Target, an Hpt domain protein from Roseimaritima: MNEHQKNRFSAALRRLAGDTDLLCCMASMVASDAEEVLAKLTRAIEAGDTASVSVTAHQLKGMLSTFETDSPVTELQELIDAARRHDAEATREQFQSLEPQLSELLAEISALQQRV

Starting nanobody, numbered sequentially along the chain: DVQLQESGGGLVQAGGSLRLSCAASGSTSSIRVMGWWRQAPGKEREFVARIFRDGNKYLADSVKGRFTISIDSAENTLALQMNRLKPEDTAVYYCFAAGYPLYWGQGTQVTVSS

Predicted starting complex, target first:
């Protein structure tokens, strides 16, 4: 990890007792799995399938929570809550606002894979 | 969900040995990494050792040559063999398993008397 990455994920490193190699390993796991989970979430939003939105958003939140505990991860809980209320329009509006931030976070996580 | 149960802690004299075990149960197929952290009174948690599903092992510098980590993947049972124990190894030892999310055991006390 370079110095910028260590600063960006300093809280996550502290939660992992300073174990940089574990953080990068978990980043590889997320990078392997998260694209399909995000695609499934997107399809569920488009279909208005709030049951699938709830399950899939919860999966994504679990994947990201190792790396980030604030925005955009806190907004995933709001999306889950709207899905649990069966409010498909709210889930669509919230996801439209949230999706670019999720994609950016996933790109930052993917960069931790130690690709050299 | 995954449940982790530690065992094998206790009181031992300096220079002695202990073997910690951690049994994982529940939805264990997603676990890719298991390991141990420890926390001494008044100190932050510190990494001790981890083992990956592919068998790669990593140990903290402070325990290299004294501790050995192993896993029986068929039974999802993690072990930490601790040899030549020192008073500074006194801590609560926590088993962890990395899936989504990260799982923790309740901890087992290891006390090394001088």

All structures and binding outcomes below were predicted computationally rather than measured.

The first mutant, carrying the binder changes R50→K and L102→N, was predicted to be neutral. In CDR2, lysine kept the salt bridge to target D19 but lost arginine's packing against D21 and L22. In CDR3, position 102 traded contact with target L16 for a hydrogen bond to T66, while binder W37 and F96 gained contacts with target L22 and L16, respectively. Gains and losses may have cancelled, and the starting design remained the parent.

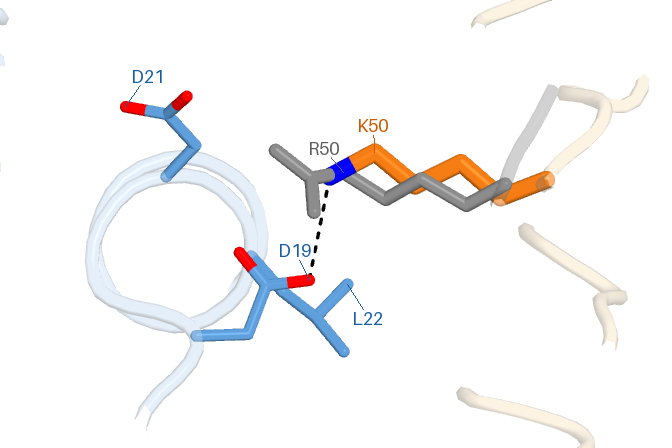
R50→K near target D19, D21 and L22, with the old side chain gray, the new one orange and target residues blue. In every panel, a dashed line is a polar contact in that particular model; the text goes by what most predictions agree on, which may be fewer bonds.

R32→Y with F96→M came out behind in the prediction. In the parent, R32 of CDR1 lay against target M29 and formed a salt bridge with D33, while F96 of CDR3 touched target L22. The mutant could not be placed reliably, so losing the charge pair or the ring at 96 was only a possible explanation.

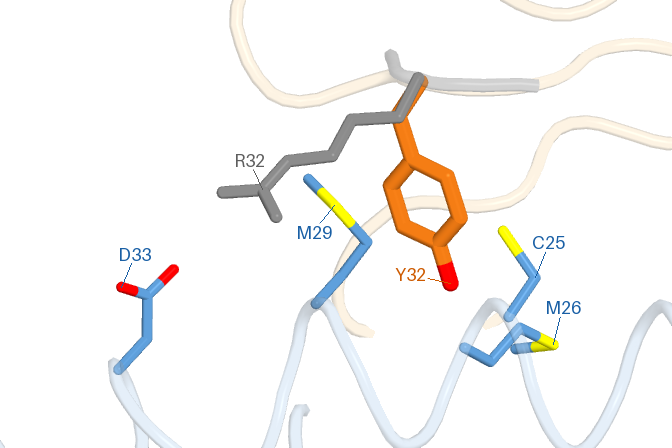
R32→Y near target C25, M26, M29 and D33.

Predicted affinity decreased with R32→M and F52→W. Methionine could not replace arginine's charge beside target D33, and tryptophan added bulk where F52 of CDR2 had met target C25. Either may have mattered, but the new contacts were uncertain.

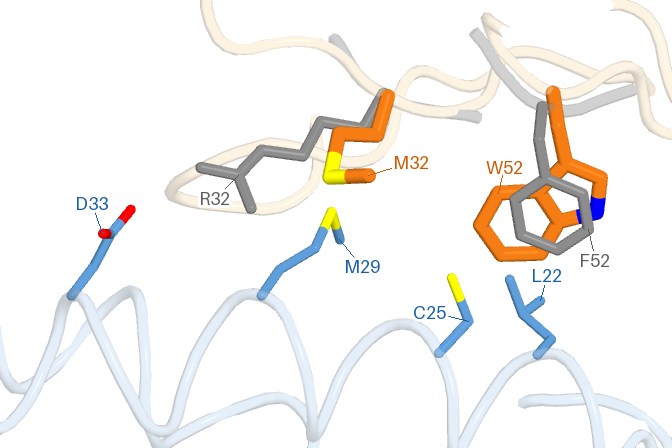
F52→W and R32→M near target L22, C25, M29 and D33.

The CDR3 changes G99→S and Y100→S were predicted to destabilize the complex. G99 had only grazed target M26, whereas Y100 had packed against target M29, V30, G62 and M63 and hydrogen-bonded to D33 and the M29 backbone. No dependable pose emerged to distinguish lost ring packing from lost glycine flexibility.

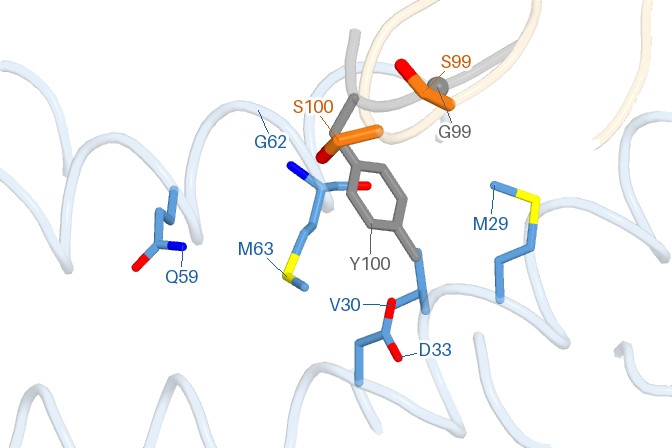
Y100→S and G99→S overlaid on the parent's pose, near target M29, V30, D33 and M63.

With R50→F and Y100→I, the modelled interface deteriorated. The new geometry was unclear, but neither hydrocarbon side chain could reproduce the parent's polar links to target D19 and D33, which plausibly contributed.

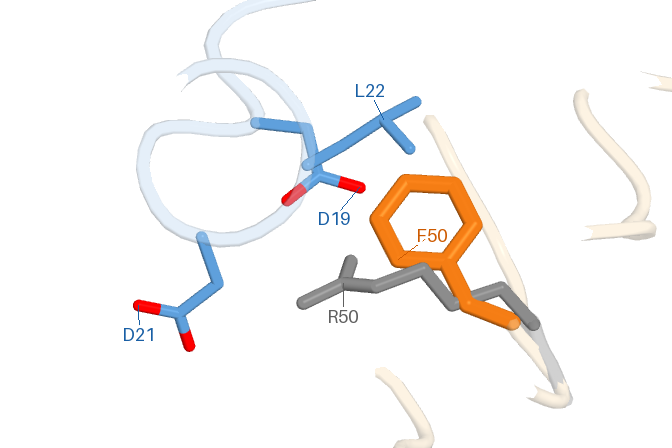
R50→F overlaid on the parent's pose, near target D19, D21 and L22.

R50→E with Y100→D was predicted to be strongly deleterious. Both changes put a negative charge where the parent had engaged a target aspartate, D19 or D33. Repulsion was a likely cause, although there was no trustworthy structure to show it.

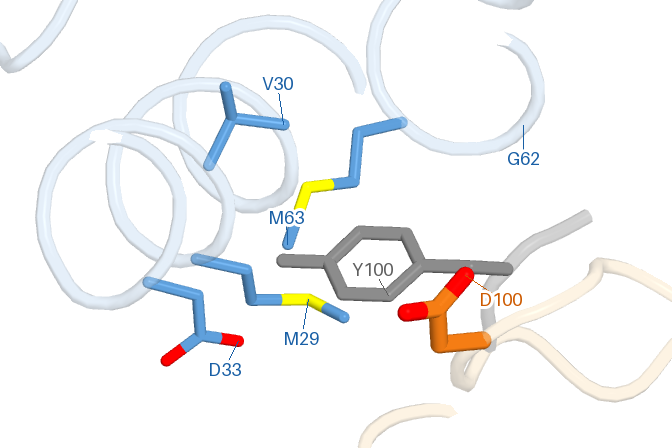
Y100→D overlaid on the parent's pose, near target M29, V30 and D33.

Combining R32→M with Y100→F decreased predicted affinity. Phenylalanine kept the ring but lacked the hydroxyl, and methionine was uncharged, so both polar partners of target D33 were gone. That may explain the result, though the binding mode was unresolved.

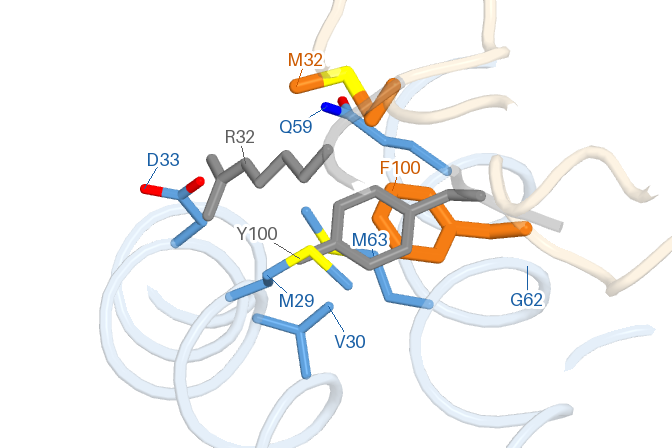
Y100→F and R32→M near target M29, V30, D33 and M63.

The mutant with F52→Y and Y100→G fell behind the parent in the prediction. It added a hydroxyl to the ring that had touched target C25 and removed the side chain that had reached target M29, D33 and M63. Lost packing and a floppier CDR3 were plausible costs, but its position on the target was uncertain.

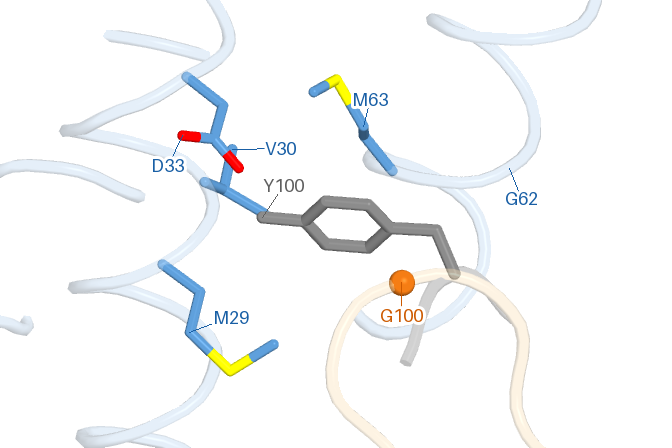
Y100→G overlaid on the parent's pose, near target M29, D33 and M63.

With V33→I and N56→T, the modelled interface improved, and this mutant became the parent. V33 in CDR1 had scarcely reached target L22, while isoleucine, one carbon larger, packed against it. Position 56 in CDR2 made no steady contact before or after, and binder R50 lost its contact with target D21. Fuller hydrophobic packing was the more visible explanation, though neither change was tested alone.

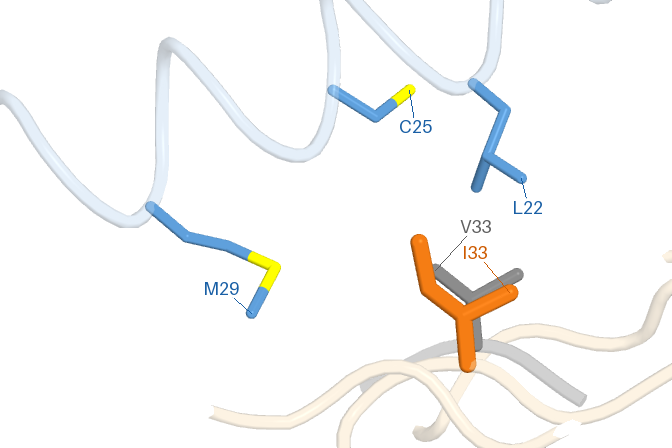
V33→I near target L22, C25 and M29.

The CDR3 changes Y100→S and P101→I were predicted to stabilize the complex, and both were carried forward. Serine kept hydrogen bonds to target D33 and the M29 backbone and still touched V30 and M63, but lost tyrosine's bond to the V30 backbone. Proline had only brushed target G62 and S65, whereas isoleucine packed against G62 and M63. Binder L102 gained contact with target M26, and binder R32 lost its salt bridge.

Y100→S had come out behind when paired with G99→S, so its context mattered. Perhaps I101 supplied packing that the ring once provided, leaving serine to make the hydrogen bonds.

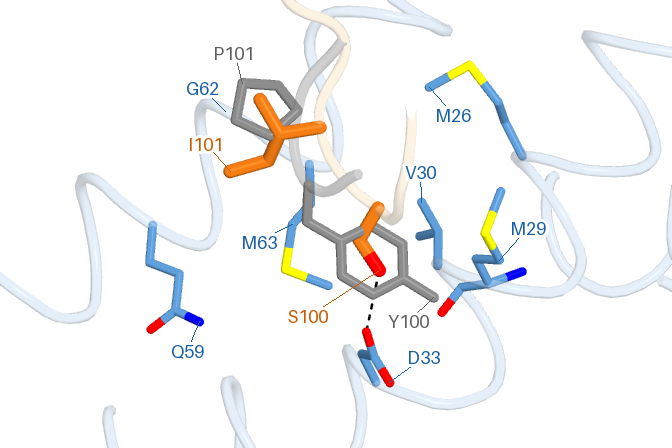
Y100→S and P101→I near target M29, D33, G62 and M63, with the old binder overlaid on the new pose.

Predicted affinity decreased sharply when S100→F and L102→V were made in this new parent. Phenylalanine could not supply serine's hydrogen bond to target D33, and valine had less reach than the leucine that had touched target M26. Without a reliable pose, both explanations remained tentative.

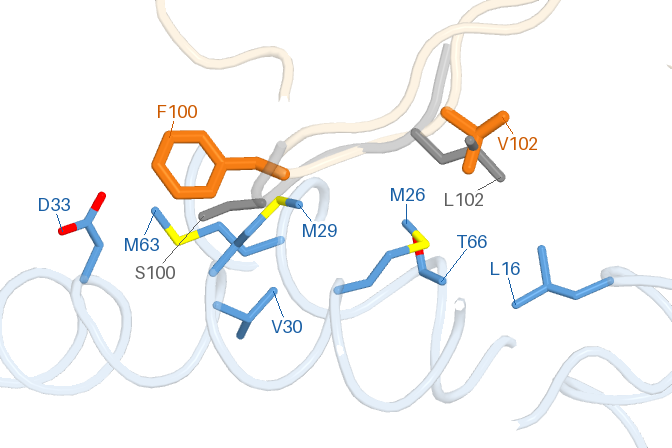
S100→F and L102→V near target M26, M29, D33 and M63.

F96→L with L102→V came out far behind in the prediction. The parent's side chains had rested against target L22 and M26, respectively. The new contacts could not be assigned, but both replacements were nonpolar and smaller, suggesting that size and shape mattered as well as hydrophobicity.

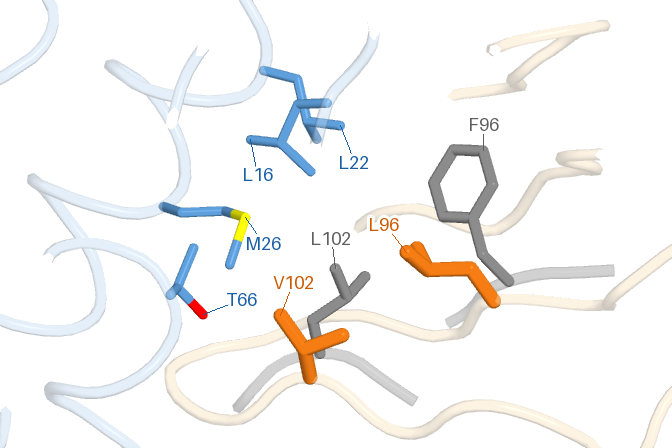
L102→V and F96→L near target L16, L22, M26 and T66.

G99→A and I101→N together were predicted to be highly deleterious. Alanine, like glycine, hardly touched target M26 and M29. Asparagine stayed against target G62 but exchanged packing on M63 for a hydrogen bond to its backbone. Binder S100 lost contact with target V30, and framework residue R45 lost its hydrogen bond to the backbone of target R15. A polar amide may have suited this patch poorly, or alanine may have constrained the loop.

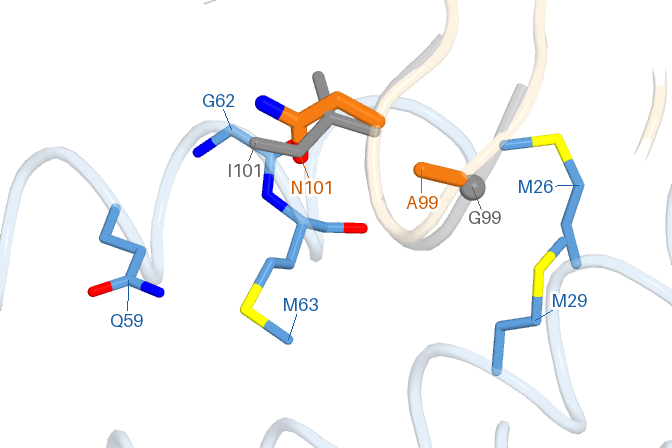
I101→N and G99→A near target M26, M29, G62 and M63.

Predicted affinity increased greatly with I33→L and F52→H, making this mutant the parent. Leucine retained the contact with target L22, and binder R50 now packed there too. Histidine only skimmed target C25, where phenylalanine had made fuller contact. The fit around L22 may have improved, but these small shifts did not explain so large a gain.

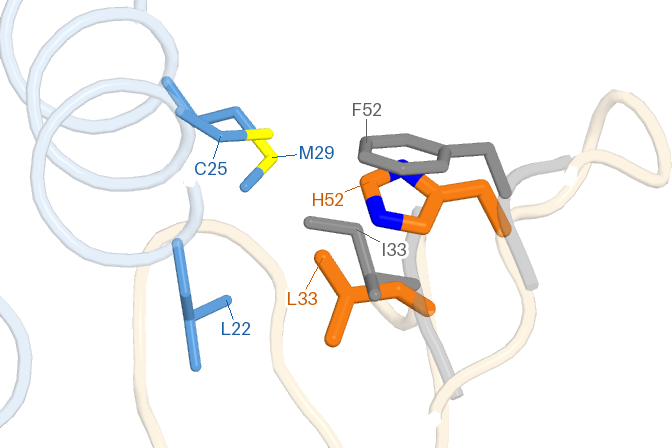
I33→L and F52→H near target L22, C25 and M29.

R32→I with S100→D was predicted to destabilize the complex severely. R32 had lain against target M29, and S100 had hydrogen-bonded to target D33. No clear pose emerged, but removing a positive charge and adding a negative one probably disfavored the approach to D33.

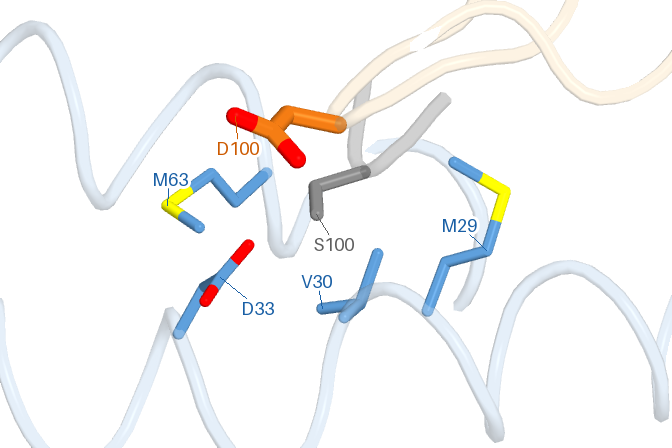
S100→D near target M29, V30, D33 and M63.

The modelled interface deteriorated markedly with A98→V and I101→N. In CDR3, A98 had fitted against target M26, and I101 against target G62 and M63. Branched valine may have crowded the first site, though the mutant's placement was uncertain. Both mutants containing N101 had fallen far behind, hinting at a preference for a nonpolar residue there.

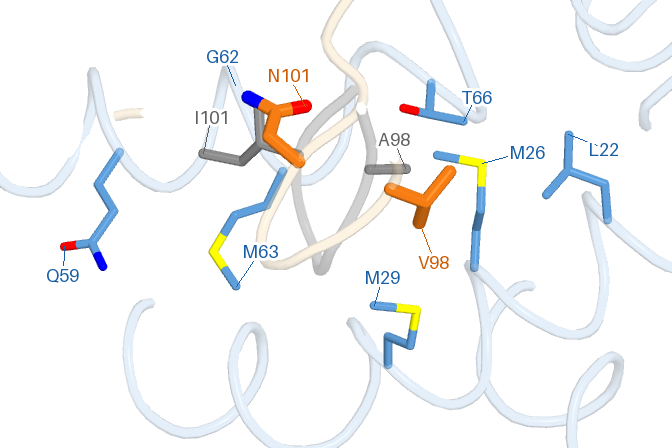
I101→N and A98→V near target M26, G62 and M63.

L33→I with G99→M came out behind in the prediction. Isoleucine still met target L22, and methionine, despite its length, engaged target M26 and M29 as faintly as glycine had. Binder R50 lost the L22 contact that had appeared alongside L33, suggesting that leucine's shape helped it pack. The loss of glycine could also have contributed.

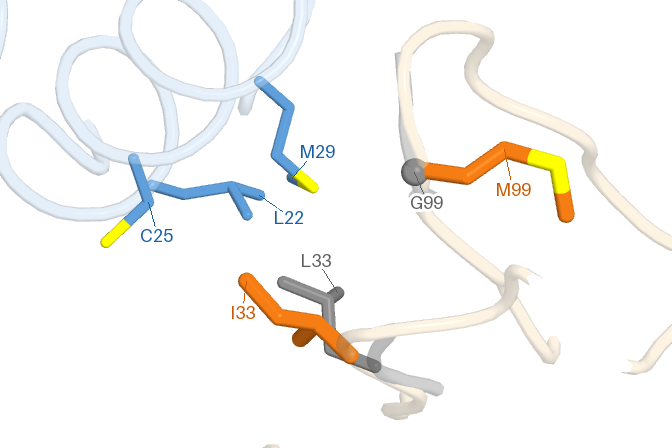
L33→I and G99→M near target L22, C25 and M29.

R32→Q with S100→K produced a large decrease in predicted affinity. Glutamine kept the contact with target M29, and lysine formed a salt bridge with target D33. However, position 100 lost its hydrogen bond to the target M29 backbone and its contact with M63, and binder R50 lost contact with target L22. A complementary charge apparently could not make up for these losses.

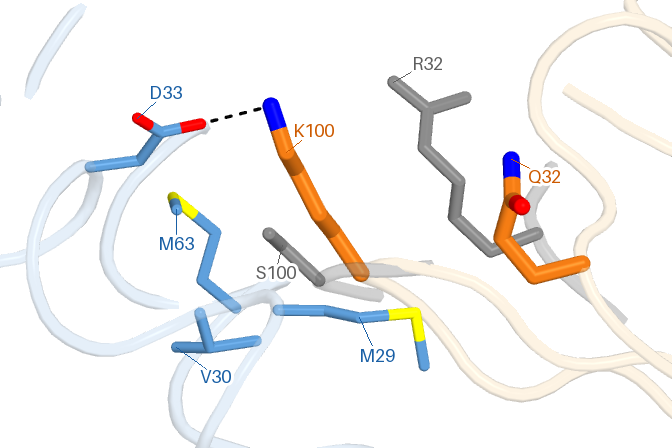
S100→K and R32→Q near target M29, V30, D33 and M63.

The best design carried V33→L, F52→H, N56→T, Y100→S and P101→I. It came out far ahead of the start in the prediction, with a confidently modelled interface.

Final sequence: DVQLQESGGGLVQAGGSLRLSCAASGSTSSIRLMGWWRQAPGKEREFVARIHRDGTKYLADSVKGRFTISIDSAENTLALQMNRLKPEDTAVYYCFAAGSILYWGQGTQVTVSS

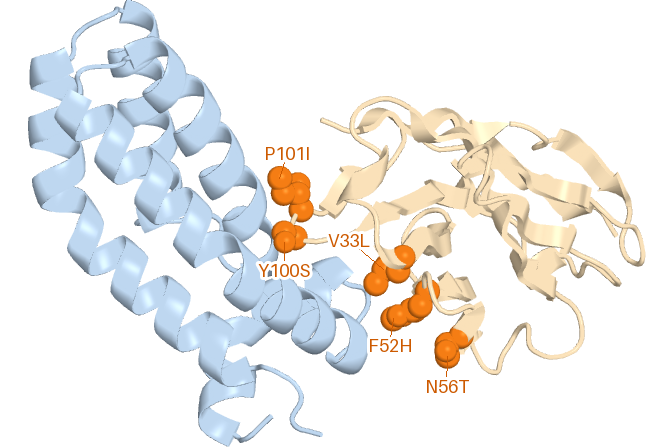
The whole final complex, with the target pale blue, the binder pale orange and side chains that differ from the start as orange spheres.

Overall, the predictions favored a closely fitted nonpolar surface against the target's helices: binder L33 and F96 on target L22, binder A98 and L102 on target M26, binder W37 on target L16, and binder I101 on target G62 and M63. Around it, they favored a positive side chain at binder position 50 for target D19 and, alongside I101, a small hydrogen-bonding serine at 100 for target D33 and the M29 backbone. The best model also had binder R32 against target M29, H52 together with L33, and glycine at 99. Its framework residues D1, E44 and R45 made polar contacts with target H58, R14 and R15, respectively.

The predictions argued against acidic residues facing target D19 or D33, bulky replacements for S100, a polar residue at 101, and smaller side chains at both 96 and 102. Because every mutant carried two changes, these preferences applied most securely to the combinations tested.